# A minibinder against an Idiomarina RES domain protein

The surface covered by the binder combined helical, strand and loop segments of a RES domain-containing protein from an unclassified Idiomarina. The binder was a largely helical chain of 90 residues.

Target sequence: MGYIRKMWVYRLSKTKYLDTSFSGEGARIAGGRWNNKGNACVYSSLSEAQAILEVLVHLQNDAPLDAYSFTRIKLEEDDVAVLPEAHWPASWNVETGSLDARRLGDGWLKSNDSLALLVPSVFTRHEKNCLINPNHPDLKSRLESVETWPYSFDDRLV

Starting binder sequence: GKSFEEEVEEFLSKKDEEQAETLLEALKELLKDEFSEEDLEKAKKKFSSSKEIILYLVKTYPNFAEIFRGLIMIKKEGKGAFGDAYLYNN

A model of the two together, with the target as the first chain:
Amino acid sequence: MGYIRKMWVYRLSKTKYLDTSFSGEGARIAGGRWNNKGNACVYSSLSEAQAILEVLVHLQNDAPLDAYSFTRIKLEEDDVAVLPEAHWPASWNVETGSLDARRLGDGWLKSNDSLALLVPSVFTRHEKNCLINPNHPDLKSRLESVETWPYSFDDRLV
Amino acid sequence: GKSFEEEVEEFLSKKDEEQAETLLEALKELLKDEFSEEDLEKAKKKFSSSKEIILYLVKTYPNFAEIFRGLIMIKKEGKGAFGDAYLYNN
């Protein structure tokens, strides 16, 4: 029954990359706030609005507004750990990211400890982003919950 | 309570030798400019298991210790904070 608490997490990505939405390939190539280049990591948000905000700040002026899709996946309580505020790495929130944040994320990814990790967002005070480890063995069963739908940015947002 | 060394040992006790070896190799790559290669080669001759080598590196190099401090705190404290995140989004 529903004895295990569950929550949805959301990604907004280019439609052409939906087949690999949970591979972490984009972050593996480019690096991110919580991972160095070479380490696959999936970035997601706890709400659609947060996911839109996270993509919107990086939209290029000529980006097709209708080339995006949402994906959501349902996580279980035991899938999710939270990075306690007392242990947020120094300068995690600077624009270029911090070495300590990327090292902590890489360590978490390589340990295969939890499927997901809630981390702070530079754009919101209280709402977290959610990292998903694409190499975690529990991901495969959670993929059965995945839902996708197309998204177009409203012209007023850009 | 438990010392930091004891907490690291407990974290590692949940890994088999293959998992520990994979973790050791990942940590070596992650911090490759942060430790002495000669020191690592000496440790490999002295210790027979990846867990022992990891413990040595954690005790010897602050950057290894800092990564494990984060991993241990995530494991110890993360579940309670899920409830807060769940309530916030529901």

All structures were computed, and every statement about binding is a prediction drawn from a modeled interface, not a measurement. Each variant was built on the running best and compared with it, and its substitutions were carried forward only where stated. Substituted residues always belong to the binder.

## The helical face of the site

The first variant, Leu30→Ile + Asn90→Gln, changed helix 2 and the C-terminus of a starting design that had no reliable pose, and hence no assignable contacts. It was predicted to bind far better and became the running best. Ile30 packed against target Arg103 and Asp106 and made a backbone hydrogen bond with Arg103, while Gln90 only grazed target Lys6. The branched isoleucine may have fitted the target helix well, although neither substitution was tested alone.

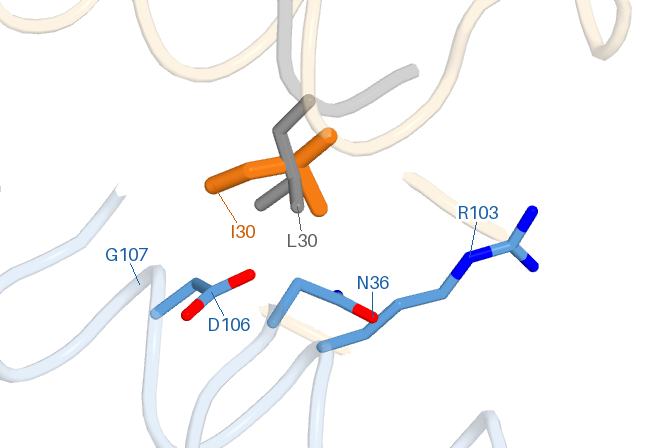
Leu30→Ile near target Arg103 and Asp106, with the old side chain in gray, the new one in orange and target residues in blue. These views use one predicted model apiece and draw its polar contacts as dashes; the text follows the consensus of the predictions, so the two can differ.

Leu23→Phe + Leu71→Tyr replaced a helix 2 leucine that lay against target Ser111 and a helix 5 leucine that lay against target Trp108. The pair was expected to reduce affinity sharply. No dependable pose remained, possibly because one or both rings were too bulky for the space the leucines had filled.

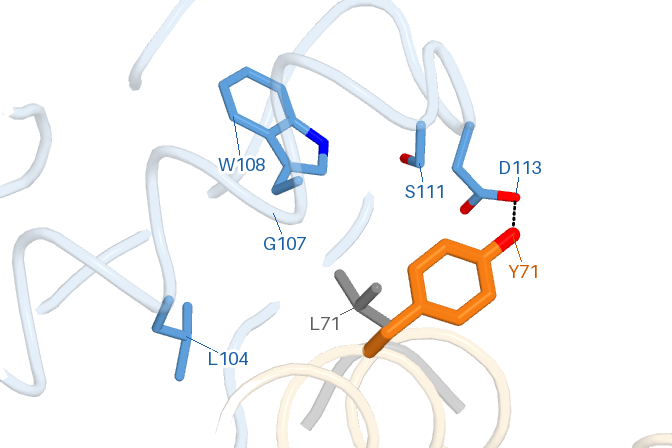
Leu71→Tyr near target Leu104, Gly107 and Trp108.

Gly70→Ser added a side chain in helix 5, where the glycine had only brushed target Leu104. This was predicted to impair binding. Ser70 did pack against Leu104, but a hydroxyl beside a nonpolar residue may have cost more than the contact returned.

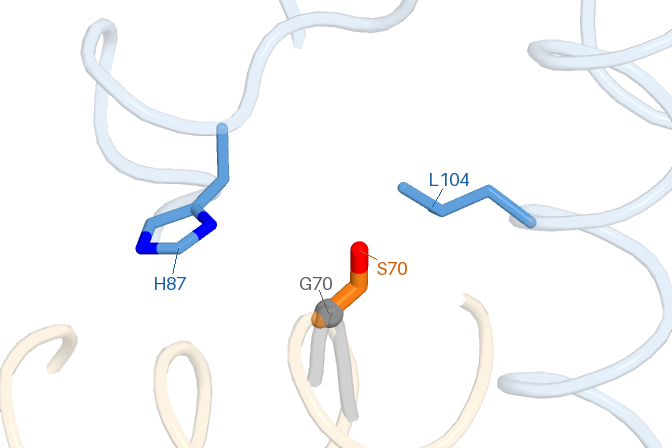
Gly70→Ser with target His87 and Leu104.

In Leu31→Met + Gln90→Arg, the original helix 2 leucine rested on target Arg103 and the terminal glutamine just reached target Lys6. Predicted binding was much worse. Met31 still touched Arg103, Arg90 found no stable partner, and binder Ile67 and Leu71 gained contacts with target Arg103 and Leu104, respectively. These contacts did not explain so large a loss.

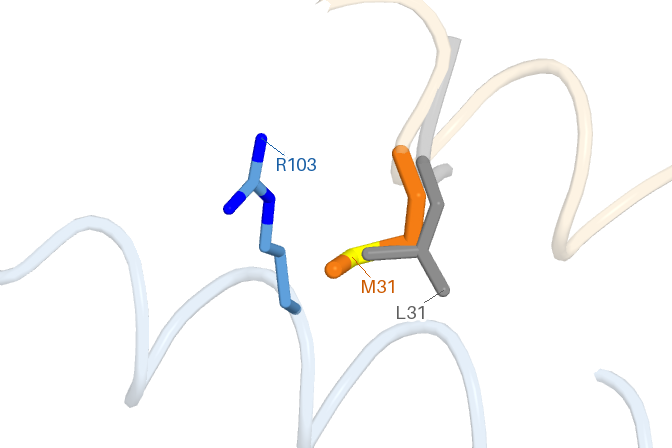
Leu31→Met beside target Arg103.

## The strands and neighboring loops

Leu31→Trp + Phe82→His altered the same leucine along with a helix 6 phenylalanine that packed against target Arg5, Met7, Glu77 and Val80. The variant was predicted to bind far worse, and it could not be placed reliably on the target. Tryptophan may have crowded Arg103, or the more polar histidine may have covered Met7 and Val80 poorly.

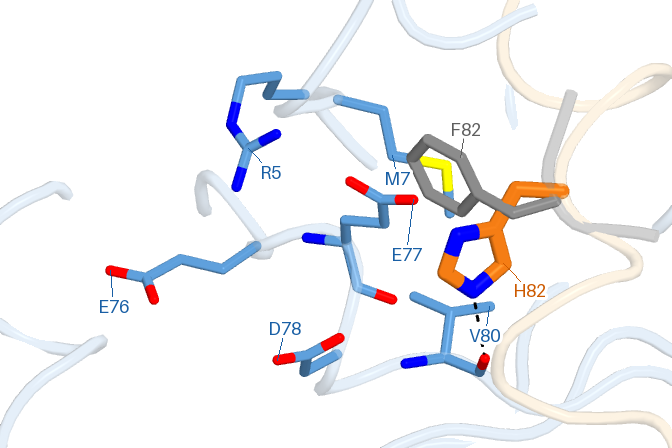
Phe82→His near target Arg5, Met7, Glu77 and Val80.

Ile74→Ala shortened a helix 5 side chain that sat against target Leu83 and Leu117. This single substitution was expected to reduce affinity greatly. The model no longer settled on a pose, suggesting that filling the space beside these two leucines helped anchor the binder.

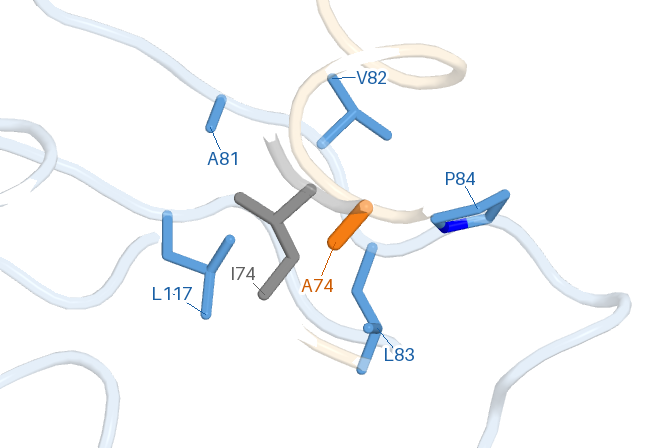
Ile74→Ala with target Leu83, Pro84 and Leu117.

Glu77→Lys reversed the charge of a binder loop residue that leaned on target Pro84. It was predicted to bind worse. The lysine left Pro84 and only skimmed target Glu77, Asp78 and Val80, so it apparently gave up packing without gaining a salt bridge from the nearby acids.

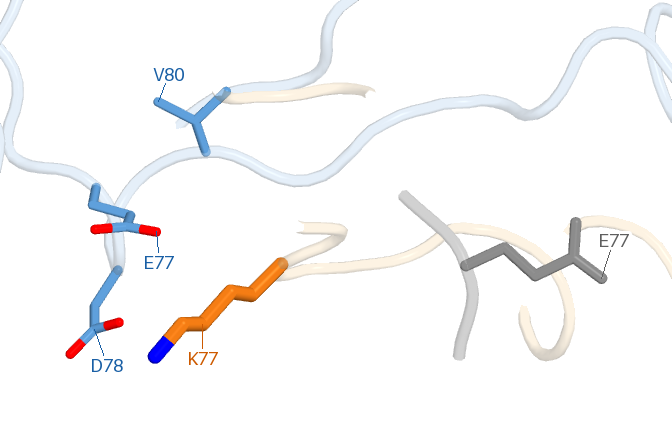
Binder Glu77→Lys near target Glu77, Asp78 and Val80, with the old binder superimposed on the new pose.

Leu23→Thr + Ile74→Phe changed the residues that contacted target Ser111 and the target Leu83 and Leu117 pair, respectively. The combination was predicted to impair binding severely and yielded no reliable pose. Taken with the alanine result, this suggested that position 74 needed a medium-sized hydrophobic side chain, although Thr23 could also have been responsible.

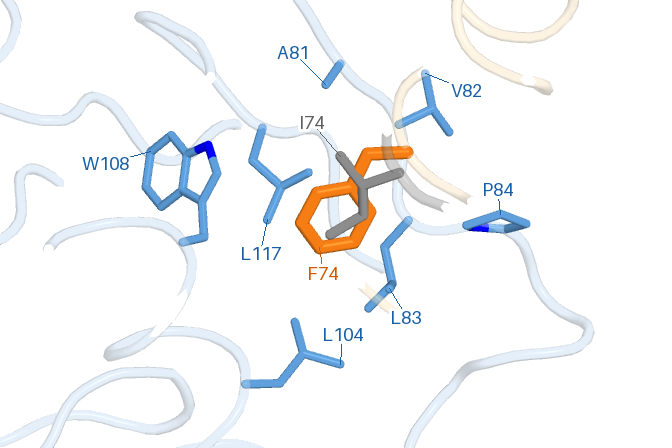
Ile74→Phe among target Leu83, Leu104, Trp108 and Leu117.

Glu77→Phe + Tyr86→Phe replaced the binder glutamate on target Pro84 and a helix 6 tyrosine that packed against target Arg5 and Lys6. Affinity was expected to fall. Phe77 touched target Val82 and Pro84, Phe86 kept only Lys6, and binder Leu71 gained target Leu104. Losing Arg5 may have mattered, but since both replacements of binder Glu77 fared worse, its negative charge may also have been useful.

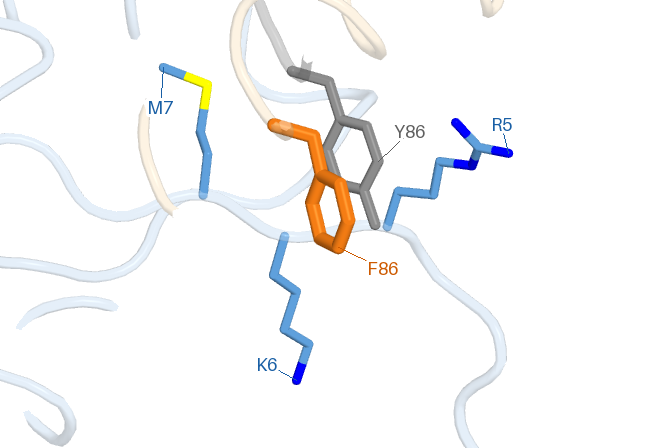
Tyr86→Phe beside target Arg5, Lys6 and Met7.

Met73→Glu + Phe82→Lys put charges in place of a helix 5 methionine on target His87 and the phenylalanine on target Arg5, Met7, Glu77 and Val80. This variant was predicted to bind much worse. Glu73 packed against target Pro84 and His87, but Lys82 barely reached target Glu77. New packing by binder Ile67, Leu71 and Ile74 on the target helix did not compensate, and loss of the broad aromatic contact was a plausible cause.

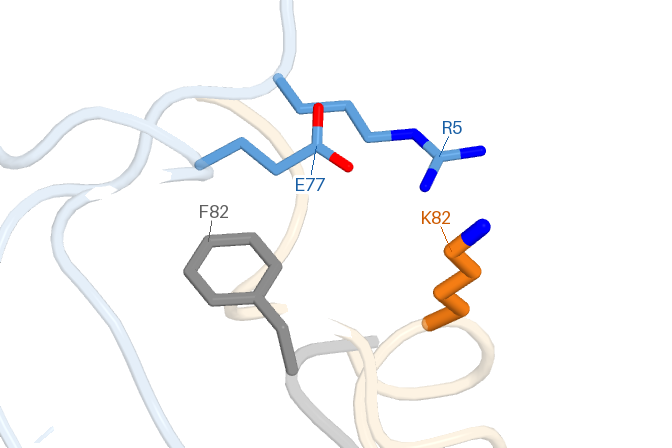
Phe82→Lys near target Arg5 and Glu77, with the old binder superimposed on the new pose.

Met73→Ala trimmed the methionine that lay against target His87. The substitution was expected to enhance affinity substantially, and the variant became the running best. Ala73 touched both Pro84 and His87, and binder Lys79 formed a salt bridge with target Asp78. A small side chain probably let helix 5 seat more closely against this target loop.

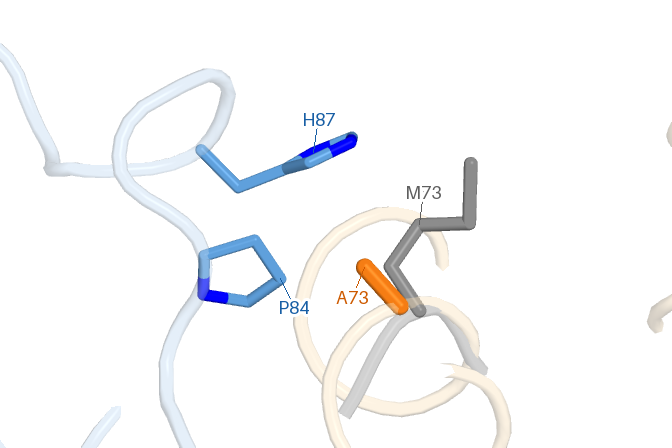
Met73→Ala with target Pro84 and His87.

## The region around Asp113 and the flanking contacts

Phe11→Lys + Ala26→Tyr changed a helix 1 residue packed on target Asp113 and a helix 2 residue packed on target Lys110. A large drop in affinity was predicted. Lys11 nevertheless formed a salt bridge with Asp113, and Tyr26 hydrogen-bonded to target Asn39 and Asp106 while still touching Lys110. Binder Ile30 lost its packing on target Arg103, and binder Tyr88 lost target His126. The bulky Tyr26 may have displaced helix 2, in which case the new polar contacts came at the expense of fit.

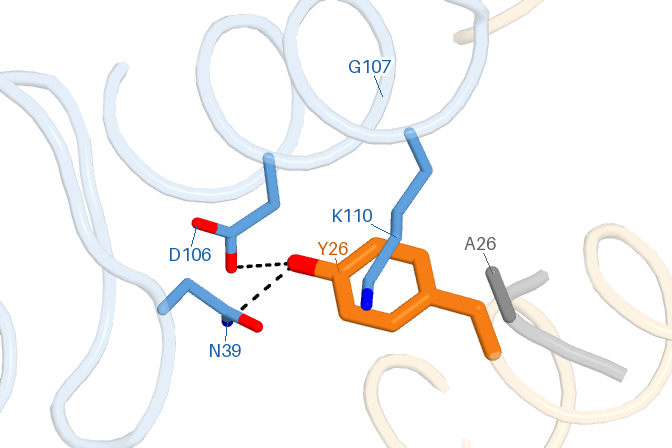
Ala26→Tyr near target Asn39, Asp106 and Lys110.

Ile30→Tyr + Leu71→Glu replaced the isoleucine on target Arg103 and Asp106 and the leucine that now contacted target Gly107 and Trp108. Binding was predicted to be far worse, and no trustworthy pose emerged. A charge against Trp108 or an oversized ring at position 30 could each have disrupted packing on the target helix.

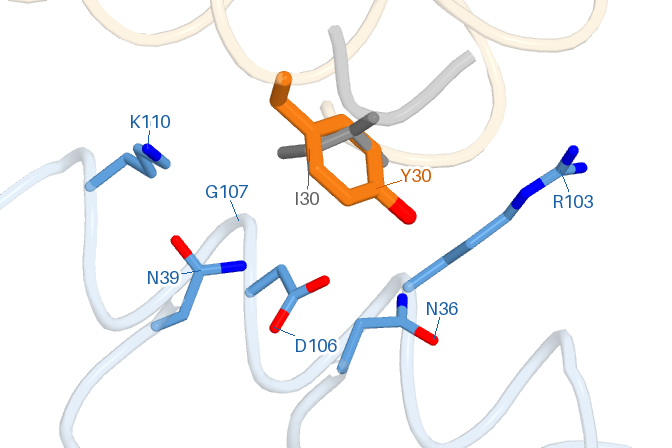
Ile30→Tyr near target Arg103, Asp106, Gly107 and Lys110.

Phe11→Tyr + Asp84→Lys added a hydroxyl to the ring on target Asp113 and reversed a helix 6 charge that had no stable target contact. The pair was predicted to improve binding and became the running best. Tyr11 kept its packing and hydrogen-bonded to Asp113, whereas Lys84 remained without a partner. Binder Lys75 gained packing on Asp113 and Phe82 extended to target Lys6 and Glu76, while the Lys79 salt bridge and the contacts of binder Asn89 with target Met7 and Trp8 disappeared. The new hydrogen bond was a plausible contributor, but its effect was not isolated.

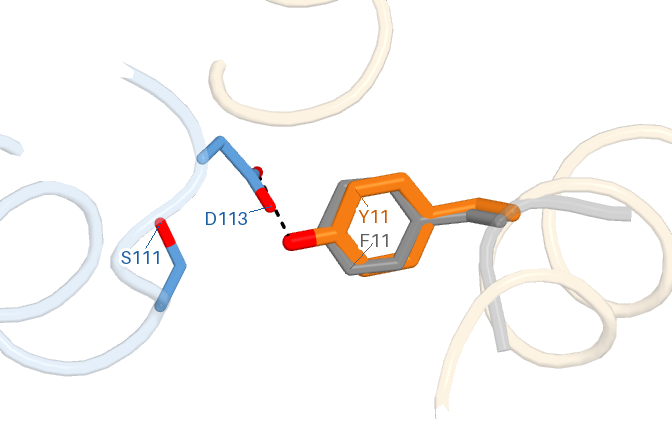
Phe11→Tyr with target Ser111 and Asp113.

Tyr11→Phe + Phe82→Gly removed that hydroxyl together with the ring spanning target Arg5, Lys6, Met7, Glu76, Glu77 and Val80. This was expected to reduce affinity. Phe11 packed on Asp113 without the hydrogen bond, and Gly82 only grazed target Val80, Val82 and Leu118. The pose shifted: binder Lys75 and Ala81 lost contacts, while binder Lys84, Tyr86 and Leu87 reached target Glu77, Leu46 and Arg5, respectively. This rearrangement may have partly offset the missing ring.

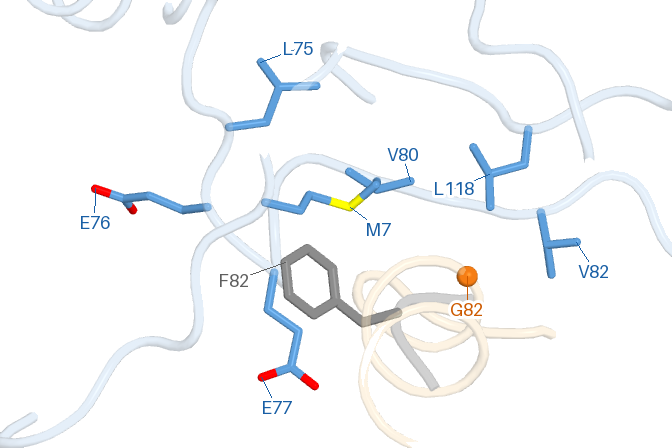
Phe82→Gly near target Met7, Val80, Val82 and Leu118.

## His87 and the binder's tail

Arg69→Gln neutralized a helix 5 residue that made only glancing contact with target His87. Predicted affinity was essentially unchanged. Gln69 touched His87 just as lightly, and binder Glu66 came near the like-charged target Asp100, suggesting that position 69 contributed little.

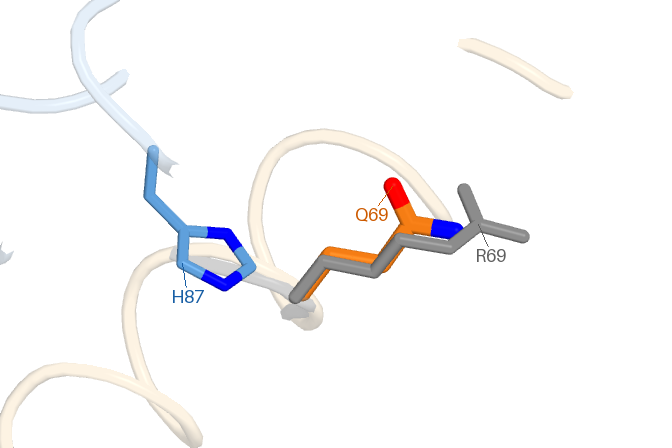
Arg69→Gln beside target His87.

Tyr88→Gln altered a tail residue that had no persistent target contact in the running best. The variant was predicted to bind about as well as before. Gln88 brushed target His126 and binder Asn89 hydrogen-bonded to the backbone of target Leu46, while Phe82 lost target Lys6 and Glu76. These peripheral changes may have been minor or may have canceled out.

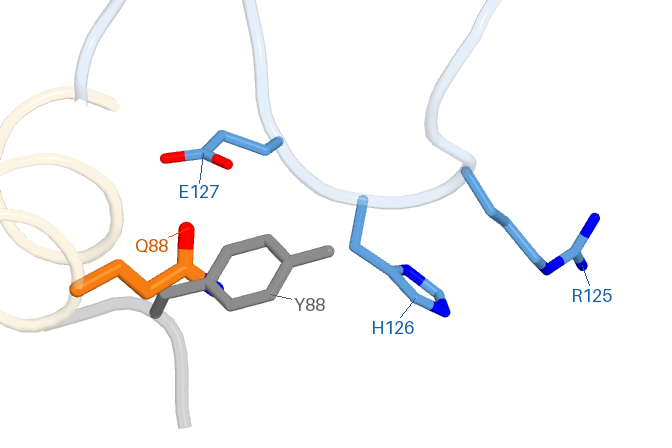
Tyr88→Gln near target Arg125, His126 and Glu127.

Arg69→Ser + Tyr88→His changed both the arginine grazing target His87 and the unengaged tail tyrosine. No appreciable effect on binding was predicted. Ser69 hydrogen-bonded to His87 and His88 made no lasting contact. A hydrogen bond at the edge of an interface competes with water, which may explain the lack of benefit.

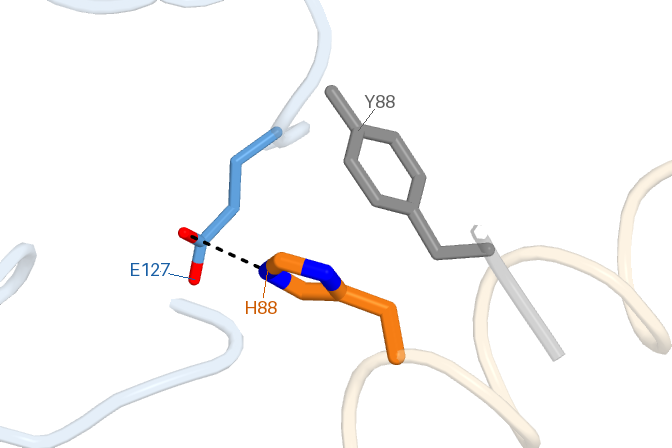
Tyr88→His near target Glu127, with the old binder superimposed on the new pose.

## The complete interface

The best design overall carried Phe11→Tyr + Leu30→Ile + Met73→Ala + Asp84→Lys + Asn90→Gln. It was predicted to bind far better than the starting design, with a confidently modeled interface.

Final binder sequence: GKSFEEEVEEYLSKKDEEQAETLLEALKEILKDEFSEEDLEKAKKKFSSSKEIILYLVKTYPNFAEIFRGLIAIKKEGKGAFGKAYLYNQ

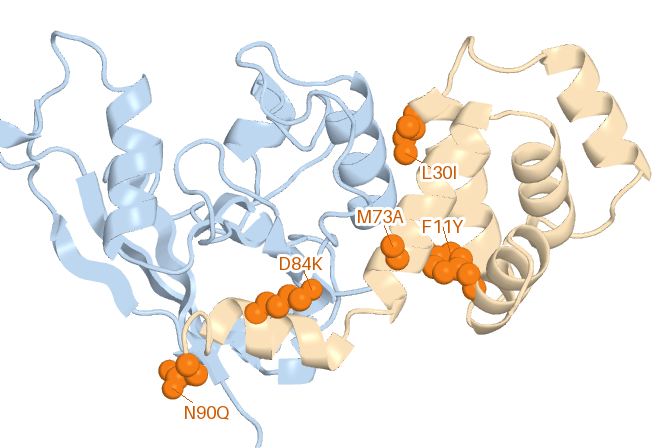
The final complex, with the target in pale blue, the binder in pale orange and side chains that differ from the start as orange spheres.

The predictions favored a closely fitted, largely aliphatic core. Single substitutions gave the clearest evidence, supporting binder Ile74 against target Leu83 and Leu117, a small Ala73 against target Pro84 and His87, glycine over serine at position 70, and glutamate over lysine at position 77. Paired substitutions gave less certain support to binder Ile30 and Leu31 on target Arg103, Leu71 on target Trp108, a small Ala26 on target Lys110, and the Phe82 ring across the target strands.

Around this core, the favored design met target Asp113 with a hydrogen bond from binder Tyr11 and salt bridges from Lys15 and Lys75. Binder Glu34 paired with target Arg103, and Tyr86 rested on target Arg5. Of these residues, Lys15, Glu34 and Lys75 were never varied, while binder positions 69 and 88 tolerated the polar replacements tried.

The predictions argued against shrinking binder Ile74. With the caveat that these changes came in pairs, they also disfavored replacing Leu23, adding aromatic bulk at positions 26, 30, 31, 71 or 74, and placing charges at positions 71 or 82.